The target was a bacterial cytidine deaminase: MIERDELLELARKAAASAYAPYSNFHVGAALLFADGSVVTGANVENASYGLSLCAETVAVGKVLSGGGRRDLVSVAVTGGAPGRPGQGATVSPCGRCRQMLNEVAQLGGTDPVVWCDGDDVVETTLSALLPHAFGPANLA

The starting design was an 83-residue minibinder: GLSREERLVAAAREAFADEPFSDAEWELLLDFAESLAEAEARGDPSSARARLSSGREVTFEELQAYFSAPFLYMVKNFYKRNQ

Predicted complex (target, then binder):
């Protein structure tokens, strides 16, 4: 089974493929499955920013549209300036991507470990990322 | 006319026309964008913060539950162009 550091490196490598001209912030994600396979993604931005896709969503799209269902074991997410993934602030899945990852996790009946890359790597679980989210009332 | 902050919110609404955020939400995002630009300039982007109307301070990690890191960086790039 691929270990934390190898999965993080796959996520960092995937970030190099990001299309992020509007943020200039490259995000990569790597999803490890019980069969040992890894599916990666990188963010794909759009001039209509609401059409932008997070790296995790790209990876989930590959998994689900490929017709296969697999047991999601762990996830690595990284981000940074181009060429510098994992340097600086810890990058975690956004709320929408937590839901996208949860769709895959529920199909396999797993609660995957999530490694959030940064100067300090944070280890958590998908269930821990899905408490009641910080909502619009908290922003007021 | 409009204060600098009010002009920035108006410009953000135009630049991000498809976002249905309130003025309070835009003020928070722009406050964070200013903090992020300053934190980047000192090489410490993890120190970026925003302040809610309640007075509570929110971290970069906390904001990522609601806004993606690339989106926060898009707003920071907008802020720098329009400050």
């Amino acid at each position: 089974m691929i270990e934390r550091d190898e999965l993080l490196e796959l996520a960092r490598k995937a970030a190099a493929s990001a299309y992020a001209p509007y943020s200039n912030f490259h995000v990569g994600a790597a999803l490890l499955f019980a069969d040992g396979s890894v599916v990666t993604g990188a963010n794909v931005e759009n001039a209509s920013y609401g059409l932008s896709l997070c790296a995790e969503t790209v990876a989930v799209g590959k998994v689900l549209s490929g017709g296969g269902r697999r047991d999601l074991v762990s996830v690595a997410v990284t981000g940074g300036a181009p060429g510098r993934p994992g340097q600086g602030a810890t990058v975690s899945p956004c709320g929408r991507c937590r839901q996208m990852l949860n769709e895959v996790a529920q199909l396999g009946g797993t609660d995957p470990v999530v490694w959030c890359d940064g100067d300090d790597v944070v280890e958590t679980t998908l269930s821990a990322l899905l408490p009641h989210a910080f909502g619009p009332a908290n922003l007021a | 006319g409009l204060s600098r902050e009010e002009r920035l919110v108006a410009a953000a609404r135009e630049a991000f026309a498809d976002e249905p955020f309130s003025d309070a939400e835009w003020e928070l995002l722009l406050d964070f964008a200013e903090s992020l630009a300053e934190a980047e300039a000192r090489g410490d982007p993890s120190s970026a913060r925003a302040r809610l109307s309640s007075g509570r301070e929110v971290t970069f990690e906390e904001l990522q539950a609601y806004f993606s890191a690339p989106f926060l960086y898009m707003v920071k790039n907008f802020y720098k162009r329009n400050q």

The site lay mostly on target loops, including Y22 to F25, the region around S48 and the adjoining helical Y49, and G88 to C94, with helical L139 also involved. The binder met it chiefly through helices 3 and 4 and several loops. All structures and binding effects described here were computed predictions, not measurements. Each step made one or more swaps in the template, the best binder up to that point.

Step 1 made S46G, and the predicted verdict was stabilizing for binding. The binder's loop serine had rested against target A89, which glycine only grazed. That reduced contact did not explain the gain, although glycine may have let the loop relax. The swap entered the template.

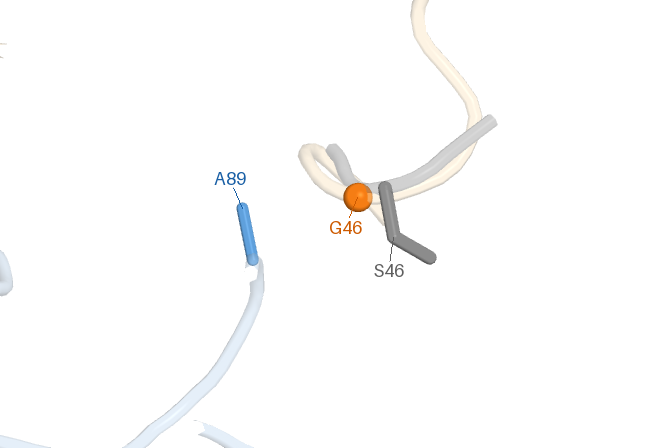
S46G beside target A89, with the old side chain in gray, the new one in orange and the target in blue. In every panel, a dashed line is a polar contact in that particular model; the discussion ignores those that don't recur across predictions.

In step 2, M74Q left the modelled binder sticking about as tightly as before. On helix 4, methionine had touched target Y22, S23, E45 and Y49, whereas glutamine kept only Y22 and S23. The other contacts appeared dispensable, and the template stayed unchanged.

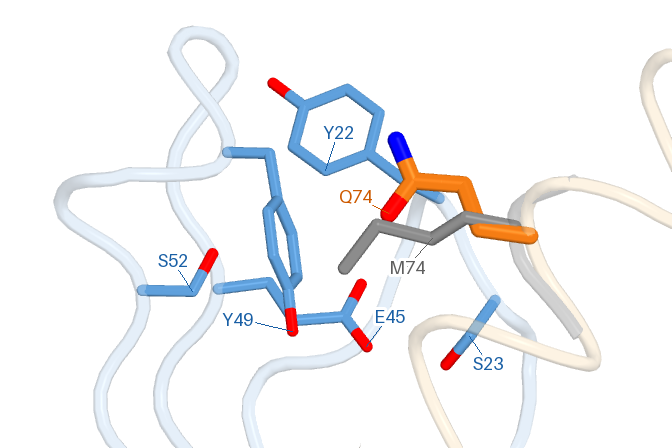
M74Q with target Y22, S23, E45, Y49 and S52.

Step 3 introduced A69P/P70Q, which, according to the model, diminished binding. P69 lay against target F25 as alanine had. Q70 traded proline's packing against target F25 and V27 for glancing contacts across the surrounding pocket. A longer polar side chain may have fitted poorly there, but the shifted proline could also have disturbed helix 4.

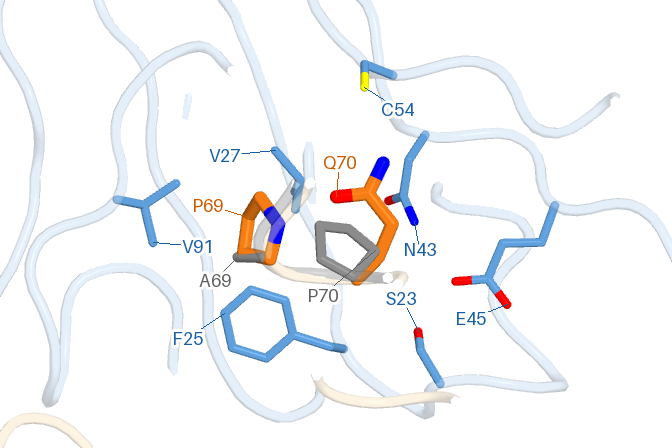
A69P/P70Q among target S23, F25, V27, N43, E45, C54 and V91.

For Q64Y/P70V, step 4, the computed call was that binding fell sharply. Binder Q64 had hydrogen-bonded to the backbone of target T90 and S92, and P70 had sat against target F25 and V27. The variant could not be placed reliably, so loss of the amide and crowding by valine remained only possible causes.

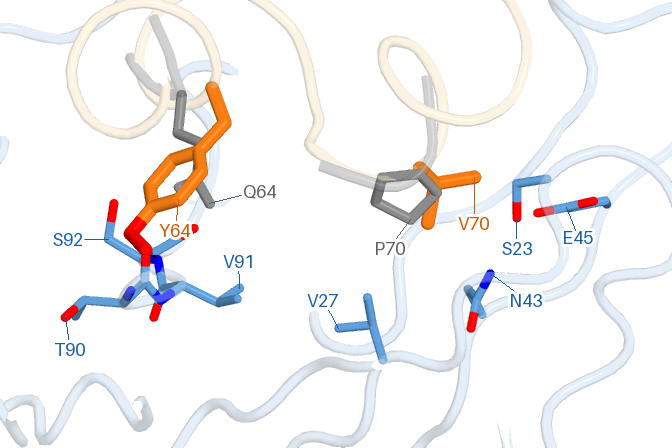
Q64Y/P70V with target S23, V27, N43, E45 and T90 to S92.

P70A, in step 5, was predicted to be a wash. Alanine only brushed target F25 and V27, where proline had packed, along with S23, N43 and E45. Close packing by the proline ring therefore seemed unnecessary. The template kept P70.

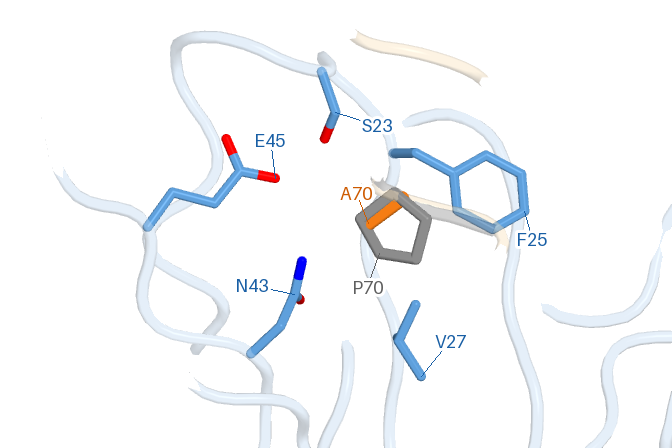
P70A among target S23, F25, V27, N43 and E45.

With E19A/K80E in step 6, the binder's predicted grip tightened. E19 had skimmed target Y49 and G50, whereas A19 settled against Y49. Neighboring binder D18 gained packing against target S48 and hydrogen bonds to the Y49 and G50 backbone. Position 80 had no lasting contact in either form, so a closer fit of the alanine-bearing loop was the simpler explanation, though neither swap was tested alone. Both were carried forward.

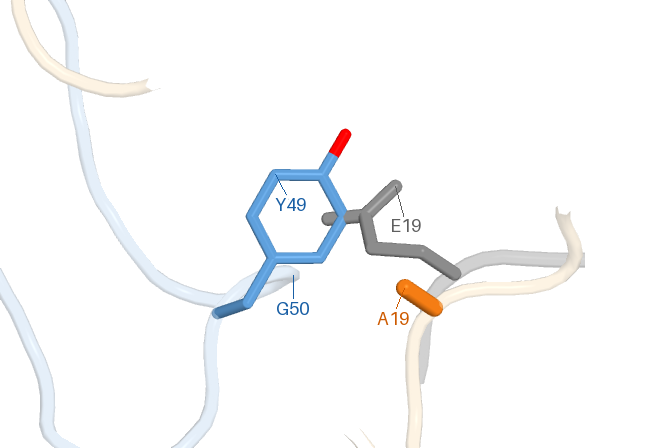
E19A beside target Y49 and G50.

Step 7 made D18Q/Y73M, and the predicted verdict was strongly destabilizing for binding. Q18 still touched target S48 but lost aspartate's hydrogen bonds to S48 and to the backbone of Y49 and G50. M73 kept target F25 but not S23, and binder N77 lost its bond to the target Y22 backbone. Either weakened patch could have contributed.

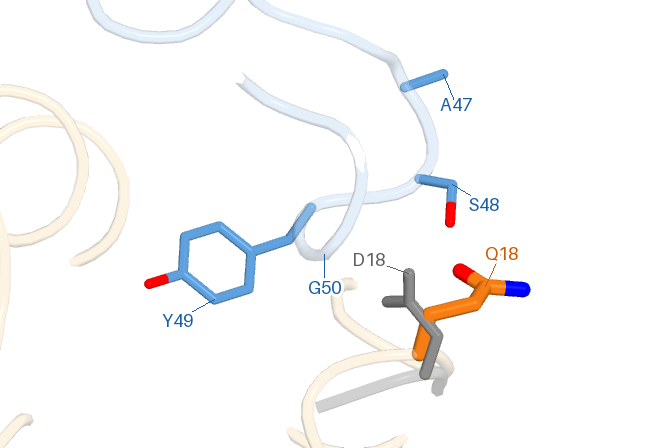
D18Q with target A47, S48, Y49 and G50.

In step 8, P70A/M74Q made the modelled binder stick more tightly. A70 again touched its pocket lightly, and Q74 kept target Y22 and S23 while giving up E45. Elsewhere, binder Y66 gained packing against target L139, and binder A69 against target V91. Each swap had been neutral alone on an earlier template, so the pair, perhaps helped by the intervening changes, may have let the binder seat better. Both joined the template.

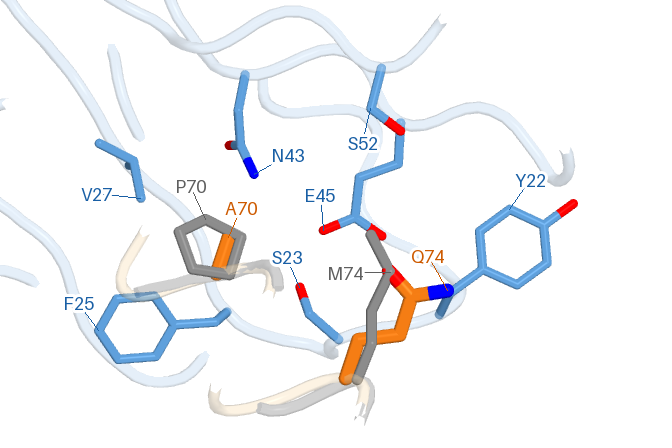
P70A/M74Q among target Y22, S23, F25, V27, N43, E45 and S52.

Step 9 introduced P20A/N77D, which the model suggested would diminish binding. A20 lost the loop proline's contact with target Y49. D77 only grazed target Y22 and S23, whose backbone asparagine had hydrogen-bonded. Aspartate lacks the amide's hydrogen-bond donor, which plausibly explained that loss, but the cost could not be divided between the swaps.

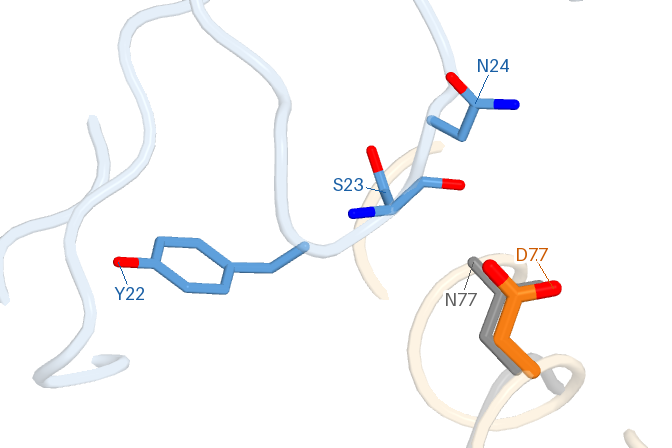
N77D beside target Y22, S23 and N24.

For Y66M/Y73W, step 10, predicted binding was down. Y66 had hydrogen-bonded to the target N138 backbone and leaned on N138 and L139. Methionine, with no hydroxyl, lay against target F134 and G135 instead, while W73 retained target F25. Binder E25 and V58 picked up target L139 and F134, respectively, and binder P45 lost target G88. The new contacts apparently did not make up for the old.

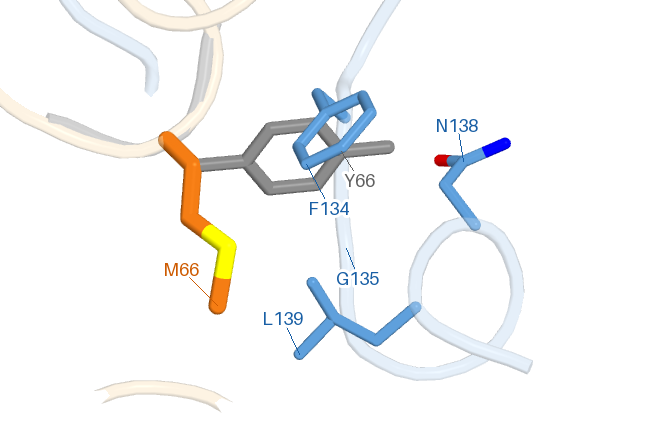
Y66M with target F134, G135, N138 and L139.

S68K, in step 11, was a predicted setback. Serine, in the loop between helices 3 and 4, had rested on target C94. Lysine also reached target C54 but brought its positive charge near target R96, and binder A69 lost contact with target V91. Repulsion and extra bulk probably outweighed the added packing.

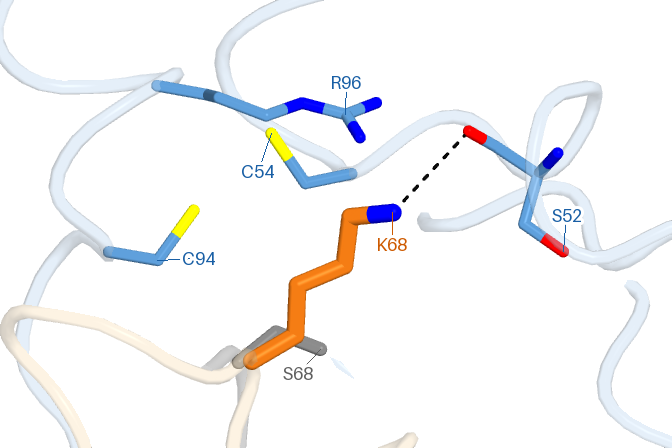
S68K among target S52, C54, C94 and R96.

With P20F in step 12, the computed grip loosened greatly. Proline had lain against target Y49, yet the larger phenylalanine found no stable partner. Alanine had lost the same contact, suggesting that this loop depended on proline's shape and rigidity more than on hydrophobicity.

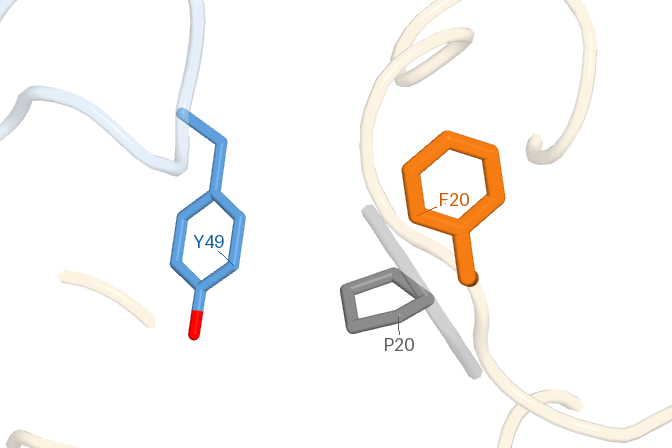
P20F beside target Y49.

Step 13 made P45I/G46K, and the modelled verdict was destabilizing for binding. I45 gave up proline's packing against target G88 and merely brushed A89. K46 packed against target A89 and D119 and formed salt bridges with D119 and D120. Exposed salt bridges often yield little net energy, and these may not have repaid the loss of a loop shaped by proline and glycine.

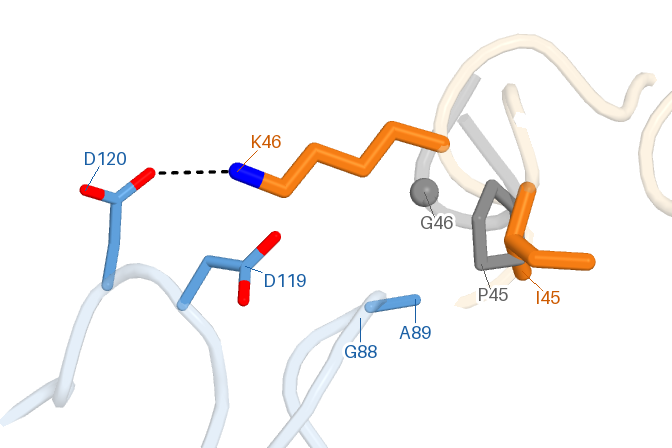
P45I/G46K with target G88, A89, D119 and D120.

In step 14, D18I was predicted to make the binder stick far less tightly. Isoleucine still touched target S48 but lost the hydrogen bonds to S48 and the Y49 backbone, and binder P20 came off target Y49. Together with the glutamine variant, this single swap suggested that a short hydrogen-bond acceptor anchored the loop.

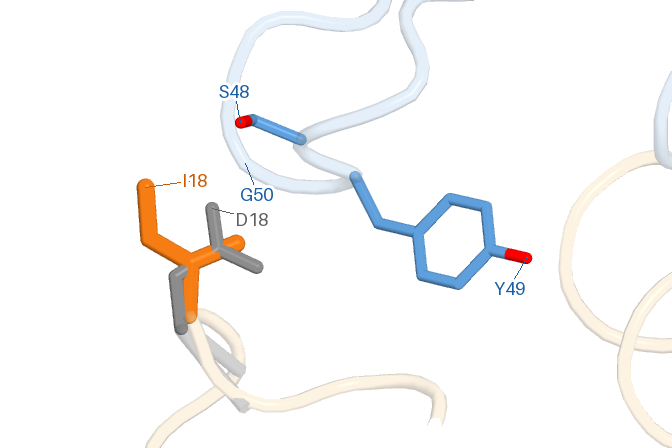
D18I beside target S48, Y49 and G50.

Step 15 introduced A69Q/A70V, which, by the model's account, greatly diminished binding. A69 had fitted against target F25 and V91, with A70 lightly touching the adjacent pocket. No dependable bound arrangement emerged for the variant. Crowding at the start of helix 4 was plausible, and the earlier pair containing V70 had fared similarly, but valine was never tested alone.

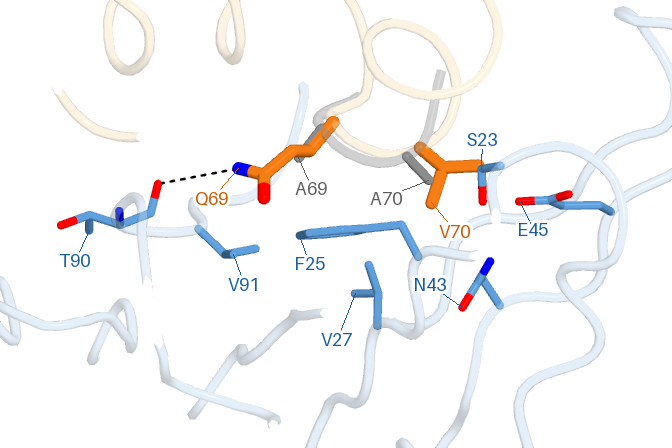
A69Q/A70V among target S23, F25, V27, N43, E45, T90 and V91.

For F67A/Y73L, step 16, the computed call was a steep drop in binding. F67 had only skimmed target C94, while Y73 had rested against target F25. The new complex was too uncertain for its contacts to be read. F67 may have supported the binder's own fold, or leucine may have been a poor substitute for an aromatic ring.

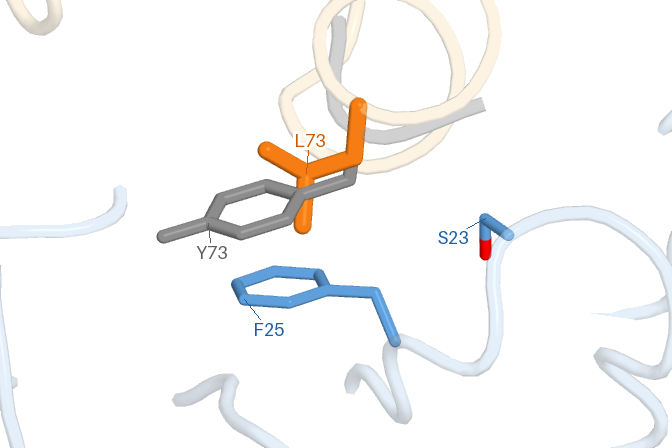
Y73L beside target S23 and F25.

Q64R/F71W, in step 17, was a large predicted setback. R64 kept a hydrogen bond to the target S92 backbone and added a main-chain bond to G95, but lost T90. W71 stayed against target Y49. Binder E61 gained a bond to target S92, while binder Y66 and A69 lost their packing against target L139 and V91. One or both larger side chains may have shifted the binder.

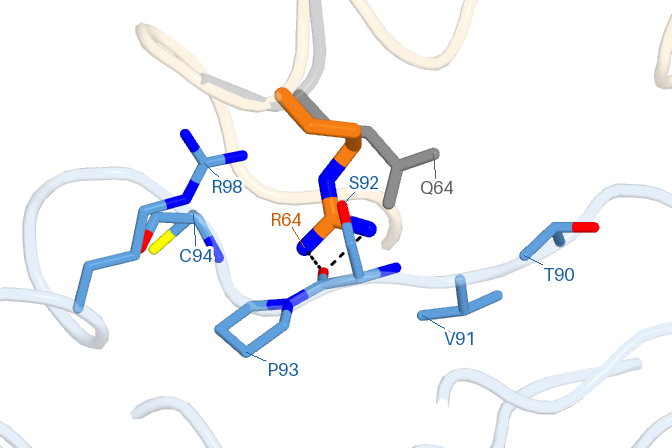
Q64R with target T90 to C94 and R98.

With F60M/A65K in step 18, the modelled grip loosened. On helix 3, M60 preserved the contact with target A89, and K65 preserved the main-chain bond to target G95 while adding packing against R98. The contacts gave no clear explanation, although placing lysine beside arginine or removing an aromatic ring could have been costly.

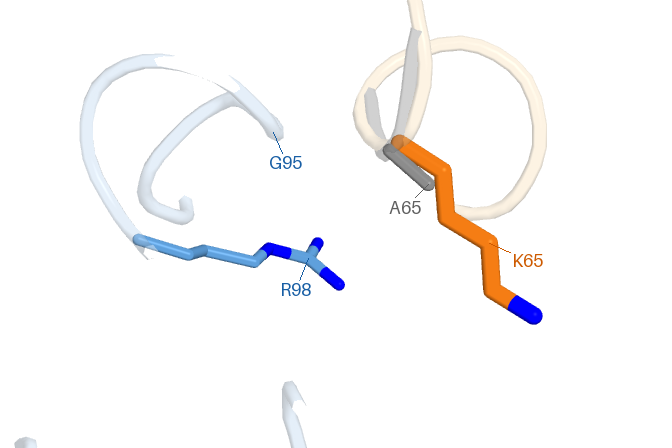
A65K beside target G95 and R98.

Step 19 made A69K/N77G, and the predicted verdict was strongly destabilizing for binding. K69 kept target F25 and V91, reached V27, and formed a salt bridge with E56 and a hydrogen bond to the S92 backbone. G77 lost asparagine's bonds to the backbone of target Y22 and S23. That loss, glycine's weak helix propensity or the cost of burying lysine may have outweighed the gains.

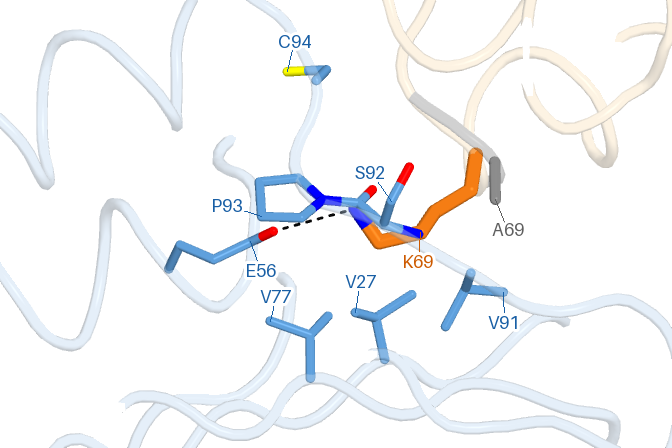
A69K among target V27, E56, V77 and V91 to C94.

The best design was the template from step 8, carrying E19A/S46G/P70A/M74Q/K80E. It was predicted to bind far better than the start, with a confidently modelled interface.

Its sequence was: GLSREERLVAAAREAFADAPFSDAEWELLLDFAESLAEAEARGDPGSARARLSSGREVTFEELQAYFSAAFLYQVKNFYERNQ

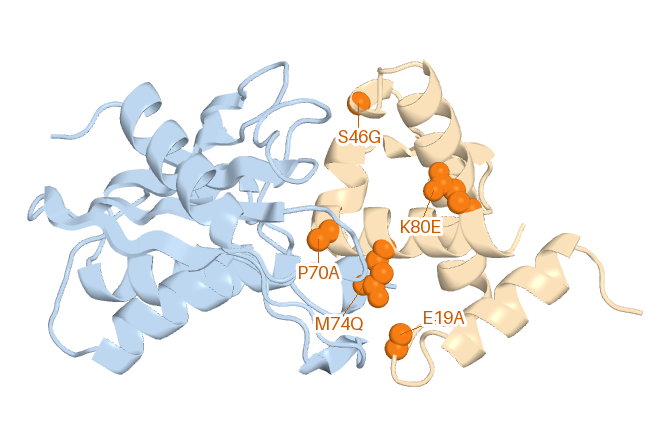
The whole final complex, with the target in pale blue, the binder in pale orange and side chains differing from the start as orange spheres.

Overall, the predictions favored a binder that hydrogen-bonded to the target's exposed backbone. Binder D18 supplied a short carboxylate at target S48 and Y49, Q64 an amide at target T90 and S92, N77 an amide at target Y22 and S23, and Y66 a tyrosine at target N138. Around these bonds, binder A19, P20, F21 and F71 gave target Y49 a nonpolar surface, while aromatic F60 and Y73 covered target A89 and F25. The evidence was most direct for binder D18 and P20, since most of the other positions were changed only in pairs.

The predictions also favored small residues at binder positions 19, 46 and 68 to 70, with Q74 accompanying A70. They disfavored removing the hydrogen-bonding groups, replacing P20, and adding bulk where helix 3 turned into helix 4. Variants that placed lysine or arginine at the interface were all predicted to bind less well, even when they formed new salt bridges.